The binder covers a broad, mostly helical face of the target, a DUF5663 domain-containing protein from Nocardiaceae. Along this face, hydrophobic patches lie between charged side chains, many of them acidic. The binder is a 66-residue minibinder with three helices.

Target sequence: MTRRLADDPLLHDLVQVLSGKLPDLGAEAITDLAQVVYAELELRVGTRLAEGLSDSQLHDFEVLSDTGDEHGMARWLDTTVPHHRQLVRAIRTELIDETVEAVDRHT

Starting binder: MLTKKKIRFIEKFAKLFGKEGGMERLVKAFLKFKEKYSGKFSPEFFEELFYIVPYKYYKKIKKIEQ

The predicted pose of the binder on its target:
């Protein structure tokens, strides 16, 4: 069963982590910022995966996606990129650190 | 450099996060945030933090300007 990355518990904590690291920013701004960071996380994960994939692997995923084979896409991800959860965690950490530093640098 | 195949993968993979493409979602979130908080943060902040926003549109803009 494919679990959407948007439903990943690690992603649900983003607001709490940013709130803790940027207490002066206010709850509404933190929530709005988290939406941007989450969207950037989506893009970075896809980009980082694409950088490591062969044309054949890209094609196989595209076929599964075009046919709407959600179970097949989940299996493809687990077999082709078995450490993708670690990758997501690493990118999430990078983005949080970059976000906090940028806010601190420019406020 | 991102090829056409890699860009298509990124867009299709992003739909696992939601119904809109990841680039489209990022652009919407960024522009909304920038509009709302432009008085609180400098233009340099938006350039530094969100430099990957509009990577796809940045490439398109560069091609049009050429």
């Amino acid at each position: 069963m494919t679990r959407r990355l948007a439903d990943d518990p690690l992603l649900h904590d983003l607001v709490q982590v940013l709130s803790g690291k940027l207490p002066d920013l206010g709850a509404e701004a933190i929530t709005d910022l988290a939406q941007v960071v989450y969207a950037e996380l989506e893009l970075r994960v896809g980009t980082r995966l694409a950088e490591g994939l062969s044309d054949s692997q890209l094609h196989d995923f595209e076929v599964l996606s075009d046919t709407g084979d959600e179970h097949g896409m989940a299996r493809w991800l687990d077999t082709t990129v078995p450490h993708h959860r670690q990758l997501v965690r690493a990118i999430r950490t990078e983005l949080i650190d970059e976000t906090v530093e940028a806010v601190d640098r420019h406020t | 450099m991102l090829t056409k195949k890699k860009i298509r993968f990124i867009e299709k993979f992003a739909k696992l996060f939601g119904k809109e493409g990841g680039m489209e979602r990022l652009v919407k979130a960024f522009l909304k945030f920038k509009e709302k908080y432009s008085g609180k943060f400098s233009p340099e902040f938006f350039e530094e933090l969100f430099y990957i926003v509009p990577y796809k549109y940045y490439k398109k803009i560069k091609k049009i300007e050429q």

At the start, binder helix 1 lays F9 and F13 against a patch around target L49 and F61, while its K5, R8 and K12 pair with target acids. Helix 2 runs past target V36 and L43, and helix 3 reaches target H106.

All structures and binding effects here are computed, and only experiments could confirm them. Every swap is in the binder, and each variant is built on and compared with the reference, the best design so far.

## Variant 1

With V53F+Y57M, computed binding goes up. Neither helix 3 position had a steady partner before. Binder F53 now reaches target V36, V37, E40, L95 and T99, and M57 meets target T47. The larger ring plausibly fills a mostly hydrophobic space that valine could not, though the swaps are not tested separately. This becomes the reference.

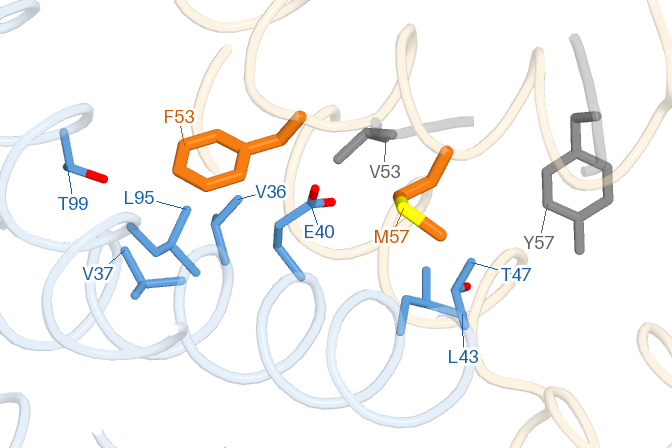
V53F and Y57M near target V36, V37, T47, L95 and T99, with old side chains gray, new ones orange and target residues blue. Each close-up shows one of several predicted models, with close polar atoms joined by dashes; some don't hold up in repeat predictions, and the text doesn't count them.

## Variant 2

F13Y+E44K leaves computed binding about the same. Binder Y13 stays against target V45, G46 and L49, trades F61 for L77, and hydrogen-bonds to target H84. K44 rests on target H106, but binder K12 loses its salt bridge to target E62. Gains and losses may cancel, and the reference stands.

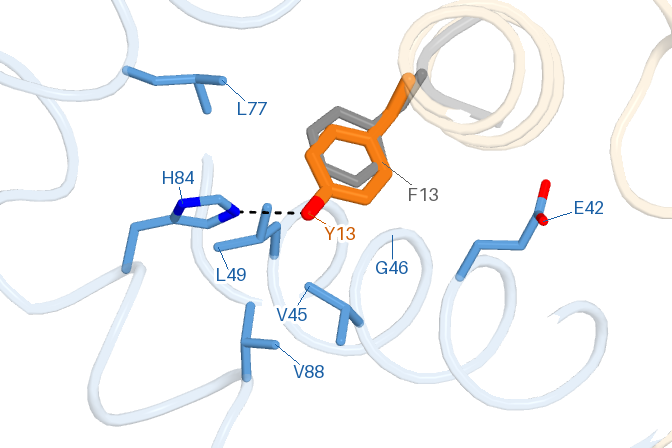
F13Y among target V45, G46, L49, L77 and H84.

## Variant 3

F45G+M57Q is predicted to weaken binding. Binder F45 covered target A102, V103 and H106, whereas glycine only grazes H106. The polar Q57 loses methionine's contact with target T47. Both swaps remove nonpolar surface, and glycine may also loosen helix 3. Neither is kept.

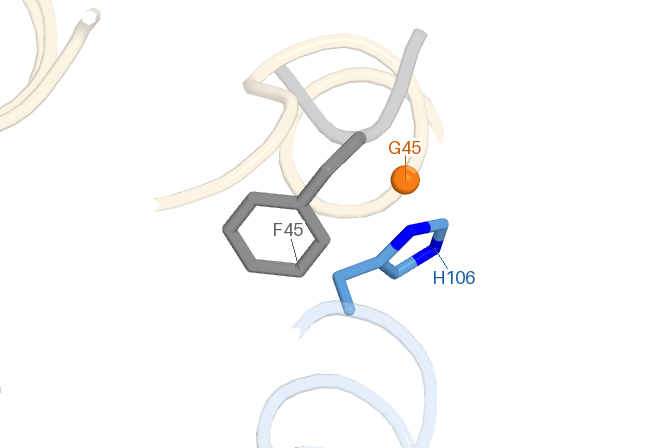
F45G near target H106, with the old binder laid onto the new pose.

## Variant 4

Computed binding goes down sharply with R8W+K19M+F45E. No reliable bound arrangement emerges, so only the old contacts offer clues. Tryptophan cannot replace binder R8's salt bridge to target E62, and E45 would bring a charge against target A102 and V103. Either could contribute. The reference is unchanged.

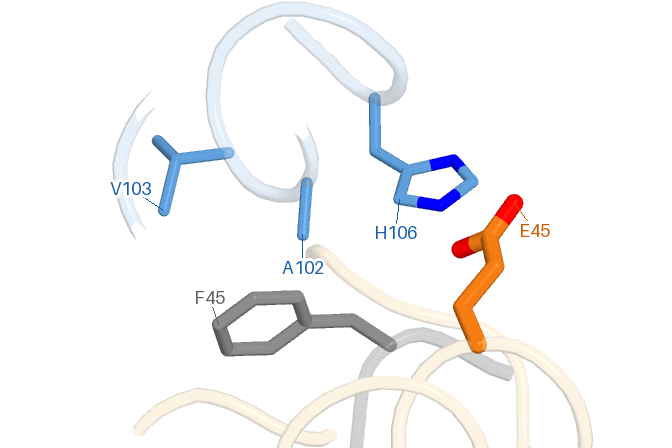
F45E beside target A102, V103 and H106.

## Variant 5

K5E+F9W+I61T is predicted to weaken binding. Binder E5 forfeits the salt bridge to target D55. W9 leaves target G46, L49, A50, L53 and W76 and shifts toward H59 and E62, suggesting that it is too bulky for phenylalanine's pocket. Binder position 61 has no steady partner either way. The variant is dropped.

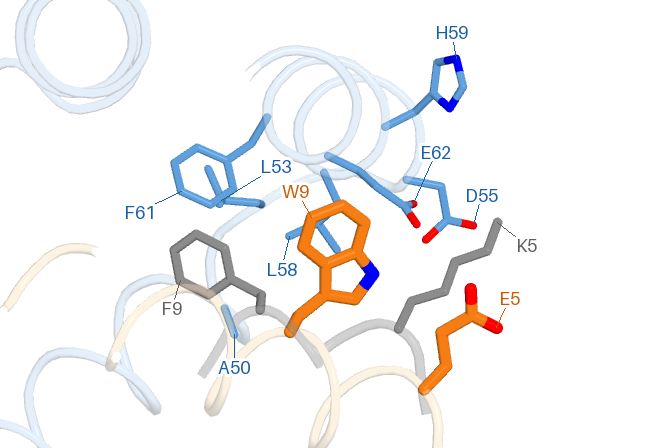
F9W and K5E near target A50, L53, D55, L58, H59, F61 and E62.

## Variant 6

For K6E+L16K+M57Y, computed binding goes down. Binder E6 keeps target A50 but loses L58, K16 gives up leucine's contact with target M73, and Y57 moves from target T47 to L43. Shortening one side chain and charging another probably costs hydrophobic contact along helix 1. The reference stays.

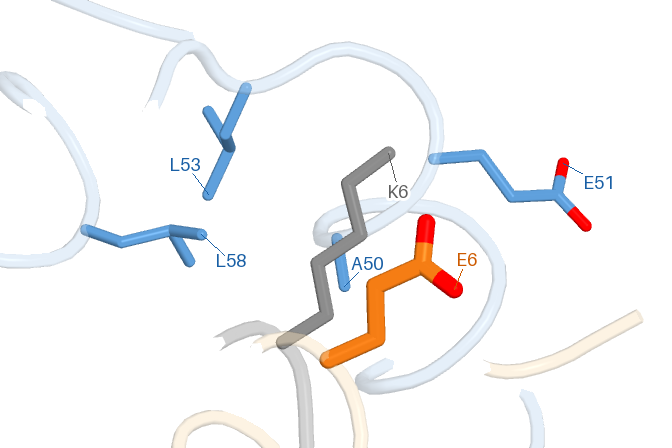
K6E near target A50, E51, L53 and L58.

## Variant 7

K19M+I52L+I61F is predicted to strengthen binding. The binder's loop lysine had no steady partner, but M19 settles against target Y38, A39 and E42. L52 retains isoleucine's contacts with target R44 and E98, while F61 brushes target L43 and T47.

Methionine's flexible, nonpolar chain offers the clearest explanation, though it is not isolated. Its presence here also points to the other swaps as the trouble in variant 4. This is the new reference.

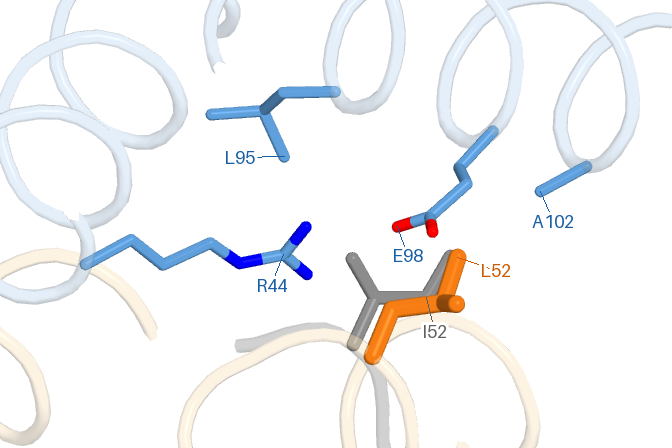
I52L near target R44, L95, E98 and A102.

## Variant 8

K6Y+G22A+E44D sends computed binding down steeply. Binder Y6 exchanges target L58 for E51, A22 presses on target L43, and D44 still only skims target H106. Binder F9 and I10 lose target G46, and A14 loses its backbone hydrogen bond to target E42. Helix 1 may be displaced, though these changes do not fully explain so large a drop. The swaps are discarded.

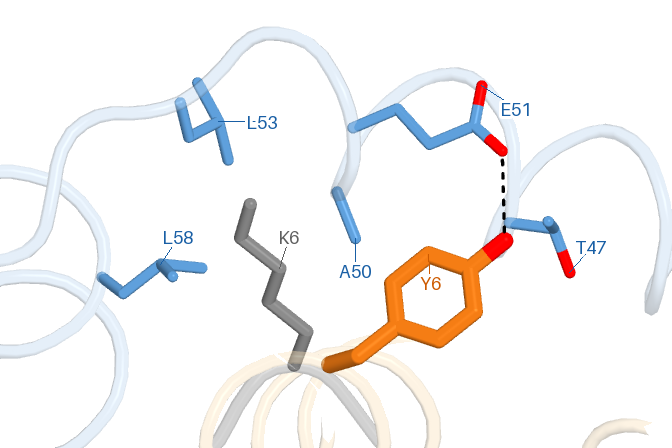
K6Y near target T47, A50, E51, L53 and L58.

## Variant 9

Computed binding goes down with F17M+M19L+E44F. Binder F17 nestled among target L5, L11, Y38, L41, E42 and V45. Of these, M17 keeps only L5 and E42, although it adds backbone hydrogen bonds to target L5 and A6. L19 loses target A39, and F44 hardly reaches target H106. A slender chain seems a poor substitute for the ring at 17. The reference holds.

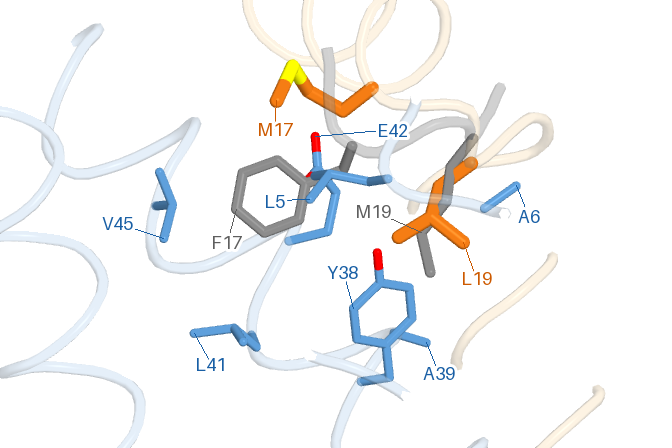
F17M and M19L near target L5, A6, Y38, A39, L41, E42 and V45.

## Variant 10

F9W+L16F+R25E+F45R is predicted to weaken binding greatly. The model finds no dependable placement for the binder. The swaps enlarge two packed side chains in helix 1, turn the salt-bridge partner of target E42 into an acid, and put a charge beside target V103. The damage cannot be assigned to any one of them, and none is retained.

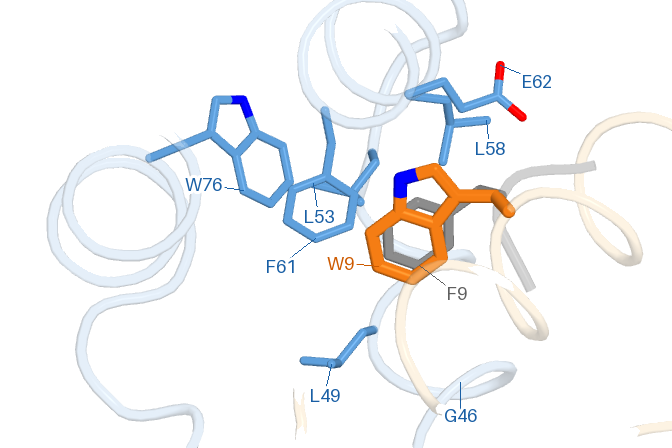
F9W with target G46, L49, L53, L58, F61, E62 and W76.

## Variant 11

With F9L+Y37L+K60H, computed binding goes far down. Binder L9 touches only target L58 and E62, leaving most of the pocket. L37 cannot make tyrosine's hydrogen bonds to target D32 and the backbone of E28 and A29, and H60 loses the salt bridge to target E51. Packing and polar anchors disappear across all three helices, which probably explains the size of the loss. The reference remains.

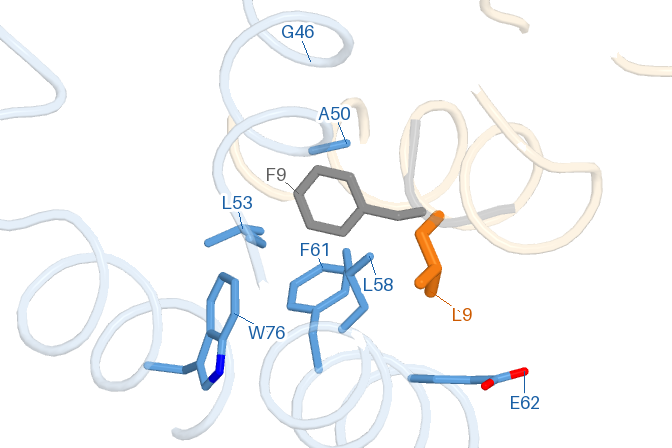
F9L near target A50, L53, L58, F61, E62 and W76.

## Variant 12

I10V+S38K+F45I+K62E is predicted to strengthen binding. Binder V10 keeps target G46 and T47 but releases A50, whose backbone now accepts a hydrogen bond from binder K6. I45 retains target V103 and H106, so a ring appears unnecessary there. K38 and E62 of the binder have no steady partners.

The smaller valine might let helix 1 settle, but the contacts give no clear reason for the gain. All four swaps enter the reference.

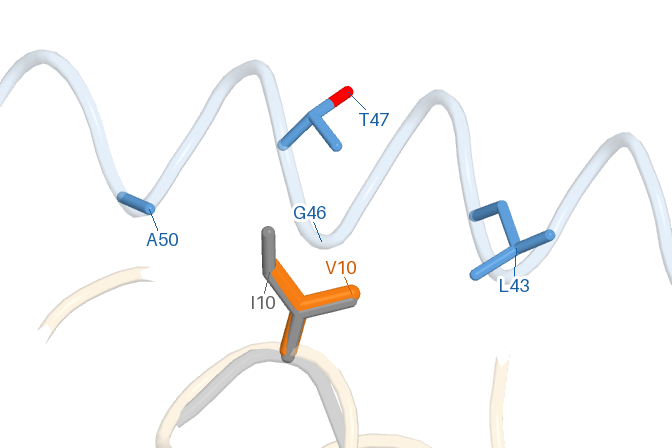
I10V beside target L43, G46, T47 and A50.

## Variant 13

L26I+E48D takes computed binding down. Binder I26 still meets target A39, E40 and L43, and D48 preserves the salt bridge to target R105 and hydrogen bond to H106. These unchanged partners do not explain the result. Both new residues favor helices less than the old ones, which may matter, as may binder K15's lost contacts with target S65 and M73. Neither swap is adopted.

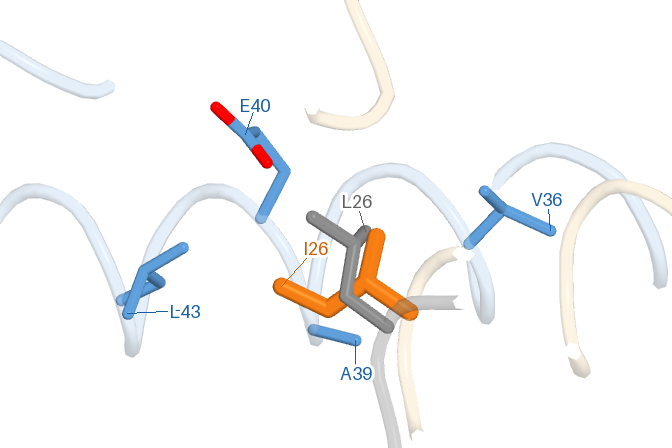
L26I beside target V36, A39, E40 and L43.

## Variant 14

M23F+Y55E+K56E is predicted to weaken binding substantially. Binder F23 leans on target L43, while E55 and E56 find no steady partners. Removing binder K56 from beside target R44 should relieve repulsion, so the local contacts do not account for the drop. The new acids might disturb the binder's fold or suit this acidic target poorly. The reference is kept.

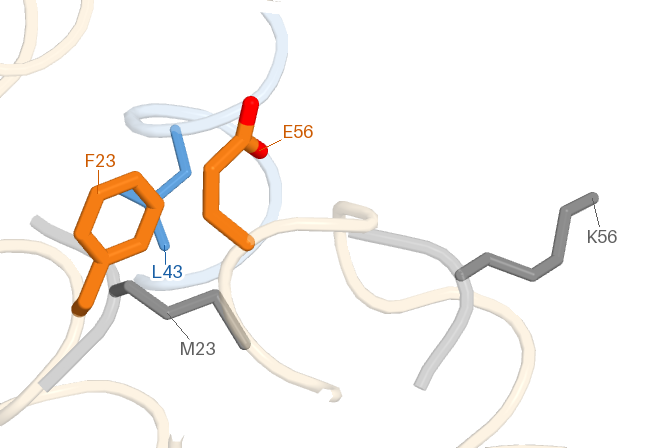
M23F and K56E, with target L43 drawn.

## Variant 15

Computed binding goes up with M23F+E47K+P54I. Binder F23 only grazes target L43, and K47 and I54 make no steady target contact. Elsewhere, binder R25 and K60 regain salt bridges to target E42 and E51.

The benefit may be indirect, since replacing proline could steady helix 3 and E47K adds positive charge. M23F is shared with variant 14, making the two acids there the likelier cause of that loss. This variant becomes the reference.

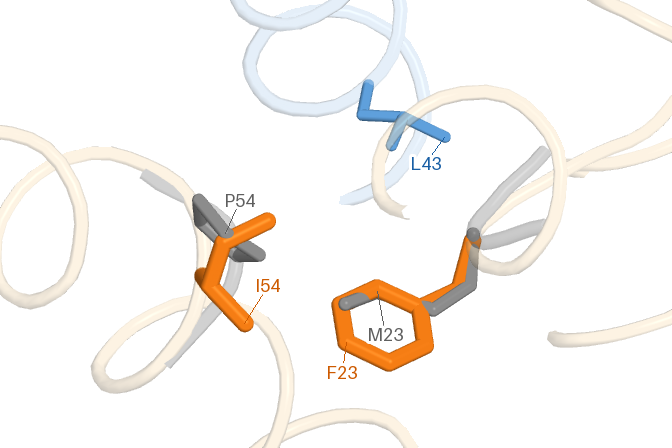
M23F and P54I, with target L43 drawn.

## Variant 16

F13E+M19I drives computed binding far down. No trustworthy complex is obtained. Glutamate would place a charge where binder F13 meets target V45, L49, F61 and L77, a likely heavy cost. The branched I19 may also fit against target Y38 less well than methionine. Both swaps are rejected.

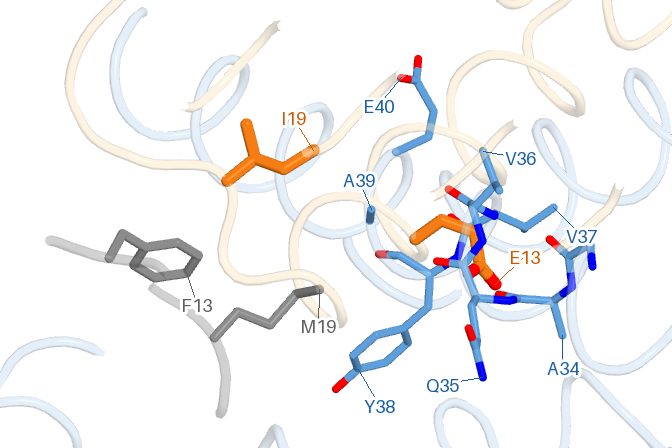
F13E and M19I, with the variant laid onto the earlier design's pose and target L33 through E40 drawn.

## The resulting design

Variant 15 is the best design overall, carrying the swaps from variants 1, 7, 12 and 15. Its modelled interface is confident, and its computed binding is far above that of the start.

Final binder: MLTKKKIRFVEKFAKLFGMEGGFERLVKAFLKFKEKYKGKFSPEIFKELFYLFIYKMYKKFEKIEQ

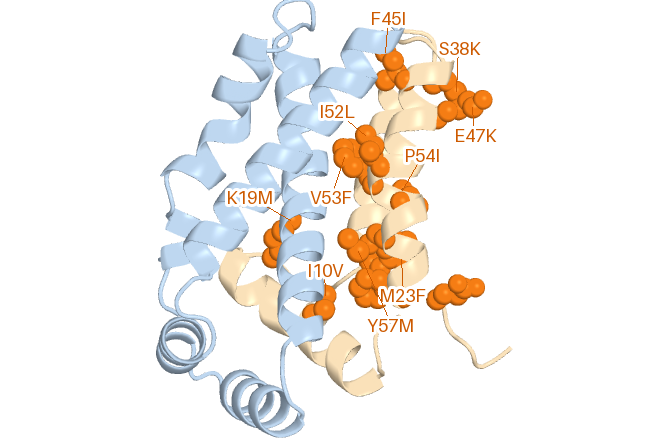
The whole final complex, with the target pale blue, the binder pale orange and side chains that differ from the start as orange spheres.

## What this target wants

Because swaps came in groups, each preference is an inference. The predictions favor an aromatic core on binder helix 1: F9 in the pocket around target L49, L58 and W76, F13 beside it, and F17 against target Y38 and L41. Phenylalanine fits position 9 best of those tried, while 13 appears to tolerate tyrosine.

Around that core, they favor nonpolar binder residues: leucine at 16 and 26, methionine at 19 and 57, phenylalanine at 53, and isoleucine or phenylalanine at 45. At the edges, binder K5, R8, K12, R25, K36 and K60 pair with target acids, K6 spans target A50 and L58, Y37 hydrogen-bonds to target D32, and E48 engages target R105 and H106.

The predictions argue against charges at binder positions 13, 16 and 45, glycine at 45, resizing F9, and adding acids at 55 and 56 together. They also favor care with the binder's own helices, where even conservative or non-contacting swaps accompany changes in computed binding.